A nanobody against a Marinilabilia DNA alkylation repair enzyme

A tryptophan, with arginines for neighbours, marks the largely helical site on this target, a DNA alkylation repair enzyme from Marinilabilia. The binder was a 126-residue nanobody, numbered here sequentially rather than by an antibody scheme. All structures and binding effects came from computation, not experiment.

Target sequence: MKFFTVQPEIDRQIESVMRRIRNLKDGETADLMKESGARYRQNYGVSVVYLRKIAGDFPKSEALASRLWAREIRETMILATMLVDFESLPEESLNEWGQMLHTIELSEQIGRNLLSGEKVSPQFLIDWLRSEQVYAKYAAAMGIGWRLRLVGGDSFSELPDLMDEFRAMASDPQMMRAAGFALKMAGRYSSFKELIFNSVKEWTKDDNVCISETGKDVVFELEAFM

Starting nanobody: QVQLVESGGGLVQAGGSLRLSCAASGRTLRLDAMGWFRQAQGKEREFVATINLRDGLTYYTNSVKGRFTISRDDATNTVYLQMNSLKPEDTAIYYCAANWLFFLSFFEEFLDEDYWGQGTQVTVSS

Modelled complex:
């Protein structure tokens, strides 16, 4: 297909997506998100459940996803994470998306929908986990946790080498829940369970309340599966 | 290791009310959220309402806003769904669910491996 044929198809798809978002607009929900700290340039309040249904009606396409991301609307950015596979985006483009992350919600969505894929290189996730961008670190931890949950314990064997990174995240009230999530997902597997349990048990004694509470939370969860 | 038991379902005429209860027992100290989902015959399970157990904020699907109210009693580890102005399309099995990790972007989605009750039938006759 020539470039001009693909352009009209993408324009029709974007217009269709925008119409469905407008038809589902929920100003009350958008206001609640704002009150909880989720700040977007524009927010239609559409539930993620409905966004996932919308995504199911469109083919995965780097061209569509990139244009949806660039619109900087809550709904189109979330849809972009659902409509492209990791291997279809240049790493430079995805790193730019990582720098554009600005809410916990969006970090959770890109982590689950895109970064959890089994074709995502472990080094890519490690690089984001080690970045100075809080939301990219959050997204990487979410991606690791979801990958372990959805693909299996073998899908991220590098996790034991990252305990210092997770501890650093656990010291920060903005990131502690993402670190806790990744550790809980890993700790369900026998290959990681003892190492994680022994490490986070020491965290429960830490003077930093965020670290100690994260440790207690992970220990509590792991004991439920013992 | 959390058990959820629903009650309060039954048959009711359109325009009527029911109150569903969900009692949680077991290792409940770290639960972050509880919610109600429903499944009509031949349809997929759908979100109805969620309450964040840490801050008390509540969330509803659009079709029940203004008619249904989710609330909790911390003393009894029980969550309620007050259903007013019931319609035949509200007929479904109502499931209580709970999870240990509540995220803002997932308030409408509980996983199959989260905690689920057995369900209670609500039937609304015309």
């Amino acid at each position: 297909m020539k470039f001009f044929t693909v352009q009209p198809e993408i324009d029709r798809q974007i217009e269709s997506v925008m119409r469905r978002i407008r038809n589902l607009k929920d100003g009350e929900t958008a206001d609640l998100m704002k009150e909880s700290g989720a700040r977007y340039r524009q927010n239609y309040g559409v539930s993620v459940v409905y966004l996932r249904k919308i995504a199911g009606d469109f083919p995965k396409s780097e061209a569509l996803a990139s244009r949806l991301w660039a619109r900087e609307i809550r709904e189109t950015m979330i849809l972009a994470t659902m409509l492209v596979d990791f291997e279809s985006l240049p790493e430079e483009s995805l790193n730019e998306w990582g720098q554009m992350l600005h809410t916990i919600e969006l970090s959770e969505q890109i982590g689950r929908n895109l970064l959890s894929g089994e074709k995502v290189s472990p080094q890519f996730l490690i690089d984001w986990l080690r970045s100075e961008q809080v939301y990219a670190k959050y997204a990487a931890a979410m991606g690791i946790g979801w990958r372990l949950r959805l693909v299996g314990g073998d899908s991220f064997s590098e996790l034991p080498d990252l305990m210092d990174e997770f501890r650093a995240m656990a010291s920060d009230p903005q990131m502690m829940r993402a670190a806790g999530f990744a550790l809980k997902m890993a700790g369900r597997y026998s290959s990681f369970k003892e190492l994680i349990f022994n490490s986070v048990k020491e965290w429960t004694k830490d003077d930093n309340v965020c670290i100690s509470e994260t440790g207690k939370d992970v220990v509590f969860e792991l004991e439920a599966f013992m | 290791q959390v058990q959820l038991v629903e009650s309060g379902g039954g048959l009711v005429q359109a325009g009527g009310s029911l109150r569903l209860s969900c009692a949680a027992s077991g290792r409940t100290l770290r639960l972050d959220a509880m919610g109600w989902f429903r499944q009509a015959q031949g349809k997929e399970r759908e979100f109805v309402a969620t309450i964040n157990l840490r801050d008390g904020l509540t969330y509803y699907t659009n079709s029940v806003k203004g008619r249904f109210t989710i609330s909790r009693d911390d003393a009894t580890n029980t969550v309620y769904l007050q259903m007013n102005s019931l319609k035949p399309e509200d007929t479904a099995i109502y499931y209580c669910a709970a999870n240990w990790l509540f995220f803002l972007s997932f308030f409408e989605e509980f996983l199959d491996e989260d905690y689920w009750g057995q369900g209670t039938q609500v039937t609304v006759s015309s």

In the starting model, CDR3 lay against that tryptophan, Trp146, and the target's Met142, Phe181, Arg112 and Arg149. CDR1 met the helix carrying target Phe220.

Putting R30M into CDR1 lowered predicted affinity. Arg30 had formed a salt bridge with target Glu213 and rested against Lys216, Asp217 and Phe220. Methionine kept only Phe220, and the pose shifted at the expense of some CDR3 contacts. A positive charge probably helped anchor the loop on this acidic stretch.

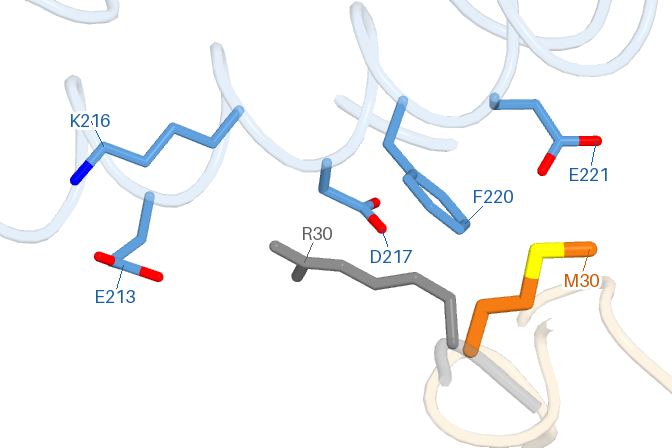
R30M, with the old side chain gray, the new one orange, and target residues including Glu213, Asp217 and Phe220 blue. Here and below, any dashes link polar atoms that lie close in one sampled model; a bond that most other predictions lack is treated as absent in the text.

Modelled binding deteriorated sharply after F106L+E113R in CDR3, and no reliable pose emerged. Phe106 had lain against target Glu108 and Arg112, while Glu113 had paired with target Arg149. Lost aromatic packing and repulsion between arginines were both plausible causes, but the variant could not separate them.

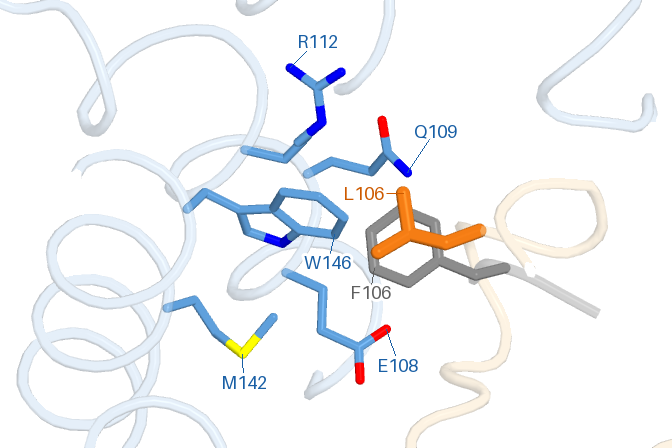
F106L beside target Glu108, Arg112 and Trp146.

Compared with the current lead, still the starting design, F106K showed a large loss of predicted affinity. This complex could not be placed with confidence either. Lysine removed the ring and would have brought a positive charge near target Arg112, a likely mismatch.

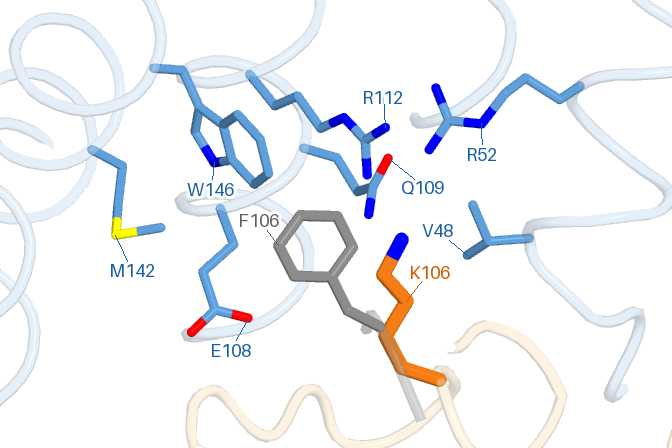
F106K among target Arg52, Glu108, Arg112 and Trp146.

With L104E+S105A, computed affinity fell steeply. Leu104 had only grazed target Glu108, whereas Ser105 had hydrogen-bonded to target Glu108 and Gln109 through both side chain and backbone. Without a trustworthy pose, the cause remained unclear, and the starting design stayed.

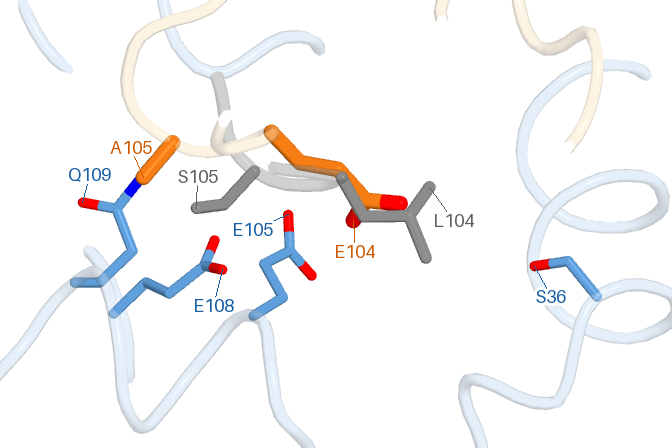
L104E+S105A near target Ser36, Glu105, Glu108 and Gln109.

Predicted binding improved after L111F+E113D, which became the current lead. Leu111 had touched target Trp146, and phenylalanine reached Arg112 and Arg149 as well. Asp113 kept the salt bridge to target Arg149 and added Arg188, while binder Asp114 also paired with Arg149. An aromatic face and carboxylates both suit an arginine-rich patch, so either mutation may have contributed.

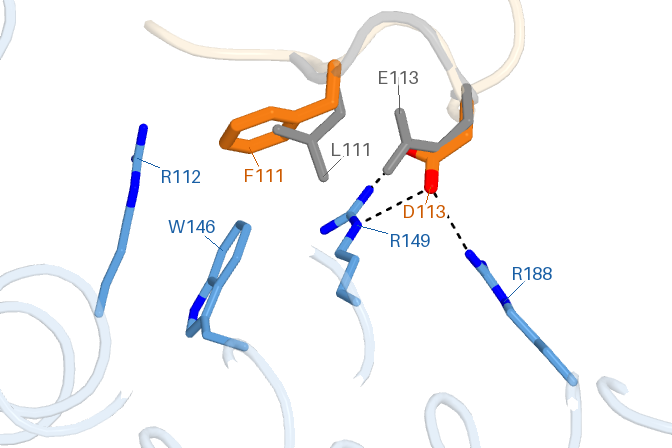
L111F+E113D with target Arg112, Trp146, Arg149 and Arg188.

Against this new lead, L104E alone showed essentially no change in expected affinity and was not kept. Leucine had brushed target Ser36 and Glu108. Glutamate leaned on target Ile104 and made a backbone hydrogen bond to Glu108, but these added contacts brought no evident benefit.

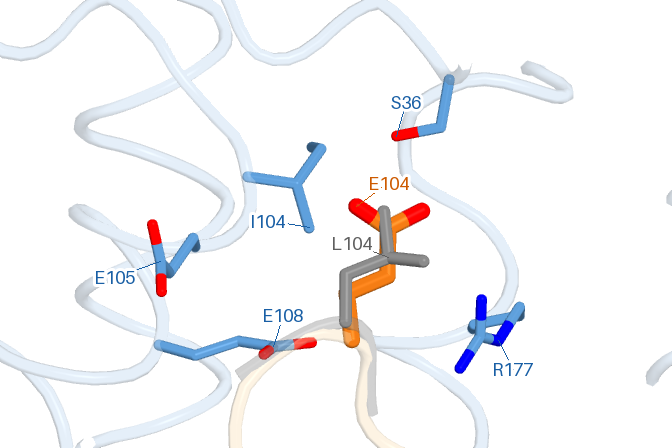
L104E near target Ser36, Ile104, Glu108 and Arg177.

When L104F went in instead, predicted affinity again held, and leucine stayed. The ring met target Ile104 and Arg177, and the backbone bonded to Glu108, while binder Arg30 and Leu101 lost some packing. Since an acid and an aromatic fared alike, this side chain seemed to matter little.

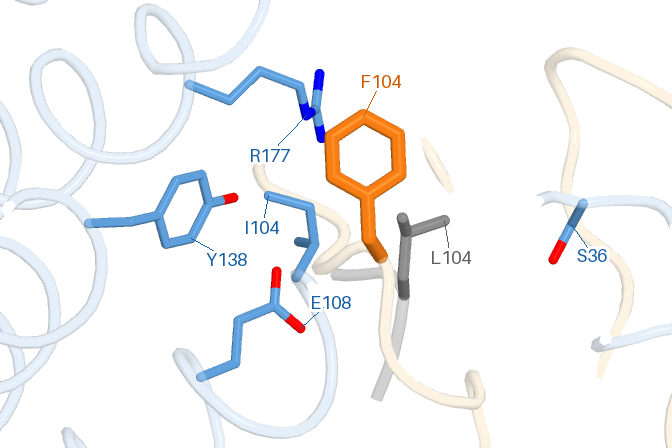
L104F near target Ile104, Glu108, Tyr138 and Arg177.

Computed binding improved after L101F, and the mutation was carried forward. In CDR3, Leu101 had contacted target Phe181, Lys184 and Met185. Phenylalanine kept Phe181 but exchanged the others for Met142 and Arg177, and binder Trp100, Phe103 and Phe106 gained packing. The larger ring probably filled this partly hydrophobic surface better and helped seat the loop.

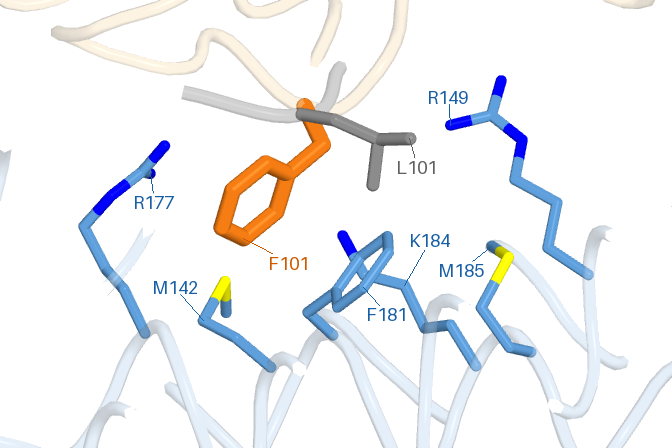
L101F among target Met142, Arg177, Phe181, Lys184 and Met185.

Relative to the current lead, F102W left predicted affinity about the same and was set aside. Both residues engaged target Arg177 through a backbone hydrogen bond, so a bigger ring apparently had little to add.

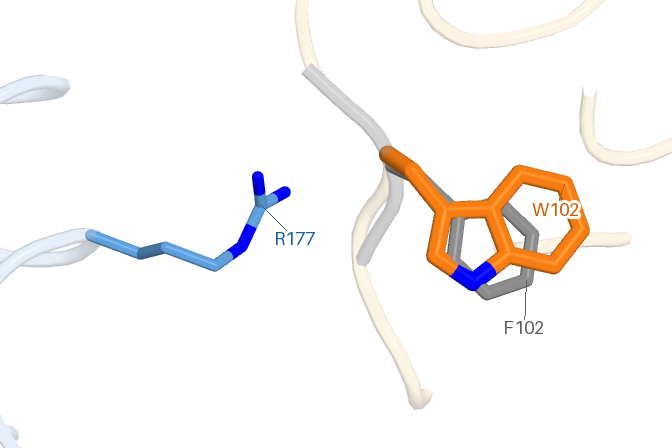
F102W beside target Arg177.

Introducing S105A raised modelled affinity and gave a new lead. Alanine gave up the hydroxyl's hydrogen bonds to target Glu108 and Gln109 but kept the backbone ones, and packed against Glu108 as well as Glu105 and Gln109. Perhaps the hydroxyl had not repaid the cost of shedding its water. L104E and S105A had now each been tolerated alone, though in later backgrounds, and the contacts did not explain their earlier joint failure.

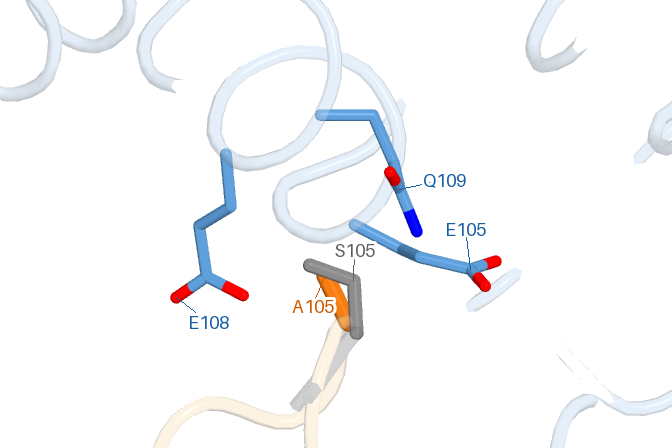
S105A against target Glu105, Glu108 and Gln109.

Predicted binding deteriorated badly after L104A+F106A. Position 104 lost its packing on target Ser36 and its backbone bond to Glu108. Ala106 made no lasting contact where phenylalanine had covered target Glu108, Gln109 and Arg112. Given the tolerance at 104, the missing ring was the likelier cause, although this variant did not isolate it.

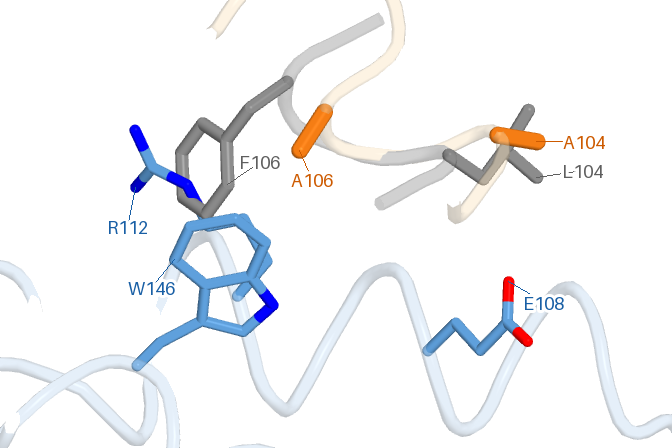
L104A+F106A with target Glu108, Arg112 and Trp146, the old binder superimposed on the new pose.

Next to the current lead, A105K+D114E showed a large loss of computed affinity and gave no dependable pose. Ala105 had sat close against target Glu105, Glu108 and Gln109, where lysine may have been too bulky despite its complementary charge. Lengthening Asp114 could also have disturbed its salt bridge to target Arg149.

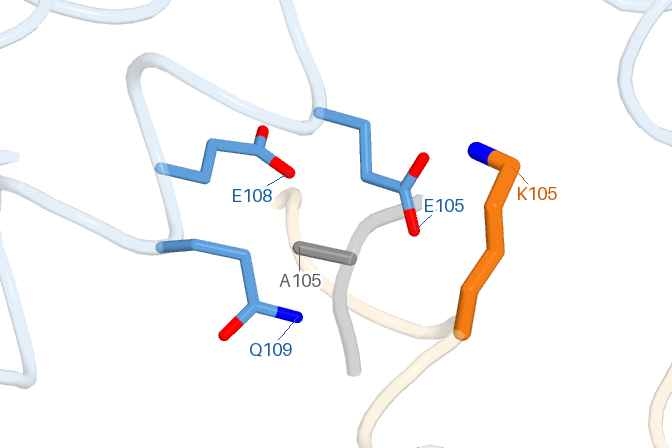
A105K with target Glu105, Glu108 and Gln109, the variant superimposed on the earlier design's pose.

With W100S+F102W, predicted affinity fell. Trp100 had spread over target Phe220, Glu221 and Ala224, whereas serine offered a hydrogen bond to Glu221 and a backbone bond to Lys184. Position 102 kept its backbone bond to target Arg177. Because F102W had been neutral earlier, the loss probably reflected tryptophan packing that polar contacts could not replace.

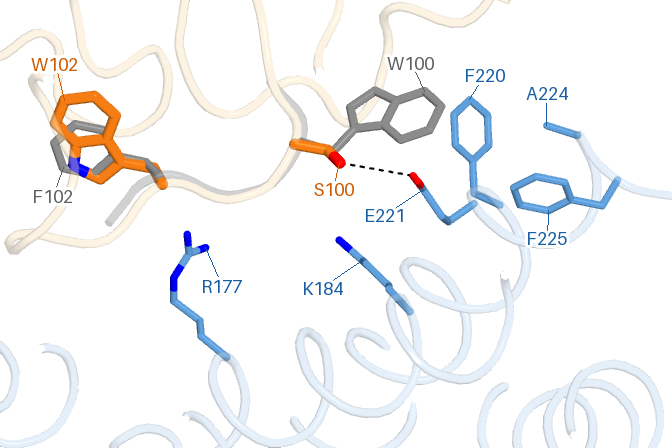
W100S+F102W with target Arg177, Lys184, Phe220, Glu221 and Ala224.

Modelled binding deteriorated greatly after E108N in CDR3. The binder's Glu108 had packed against target Ser47 and Val49 and hydrogen-bonded to Ser47 and the backbone of Val48. Asparagine retained only the Ser47 bond and the Val49 contact. The longer, charged side chain may have been needed to reach that backbone, though the drop was large for so modest a change in contacts.

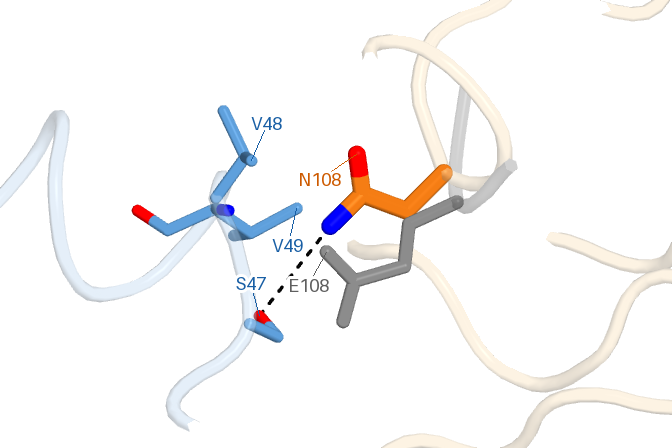
E108N beside target Ser47, Val48 and Val49.

Compared with the current lead, R27W+F107L showed a severe loss of predicted affinity. In CDR1, Arg27 had bonded to the backbone of target Phe220 and lain against Phe220 and Ala224, while Phe107 in CDR3 had merely skimmed target Thr29. Neither replacement held a stable contact, and binder Arg30 lost packing too. That suggested a loosened CDR1, without excluding a role for position 107.

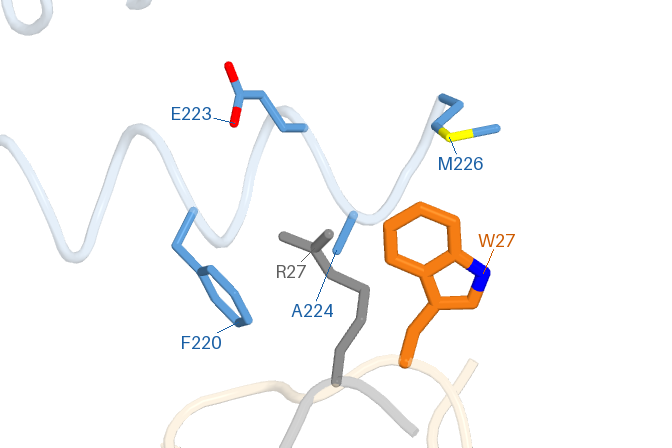
R27W near target Phe220, Glu223 and Ala224.

The best design overall carried L101F+S105A+L111F+E113D. It had a confidently modelled interface and was predicted to bind far better than the start.

Final nanobody: QVQLVESGGGLVQAGGSLRLSCAASGRTLRLDAMGWFRQAQGKEREFVATINLRDGLTYYTNSVKGRFTISRDDATNTVYLQMNSLKPEDTAIYYCAANWFFFLAFFEEFFDDDYWGQGTQVTVSS

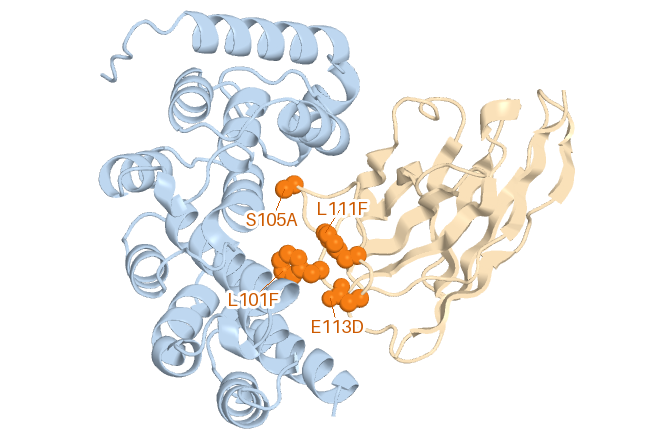
The final complex, with the target pale blue, the binder pale orange and the side chains changed by L101F+S105A+L111F+E113D as orange spheres.

For this target, the predictions favored a CDR3 rich in aromatics: Trp100 against target Phe220, Phe101 and Phe103 against Met142 and Phe181, Phe106 against Arg112, and Phe111 against Trp146 and its neighbouring arginines. They also favored a small alanine at binder position 105, with the backbone supplying the hydrogen bonds. Around this core, the preferred binder placed Glu108 at target Ser47 and Val48, set Glu109, Asp113 and Asp114 opposite target arginines, and held the Phe220 helix with Arg27 and Arg30. Binder positions 102 and 104 accepted the single mutations tried, without gain. The models argued against removing the charge at 30 or 108 or replacing the ring at 106. Less certainly, because the evidence came from paired mutations, they disfavored shrinking Trp100, replacing Arg27, adding bulk at 105 and reversing the charge at 113.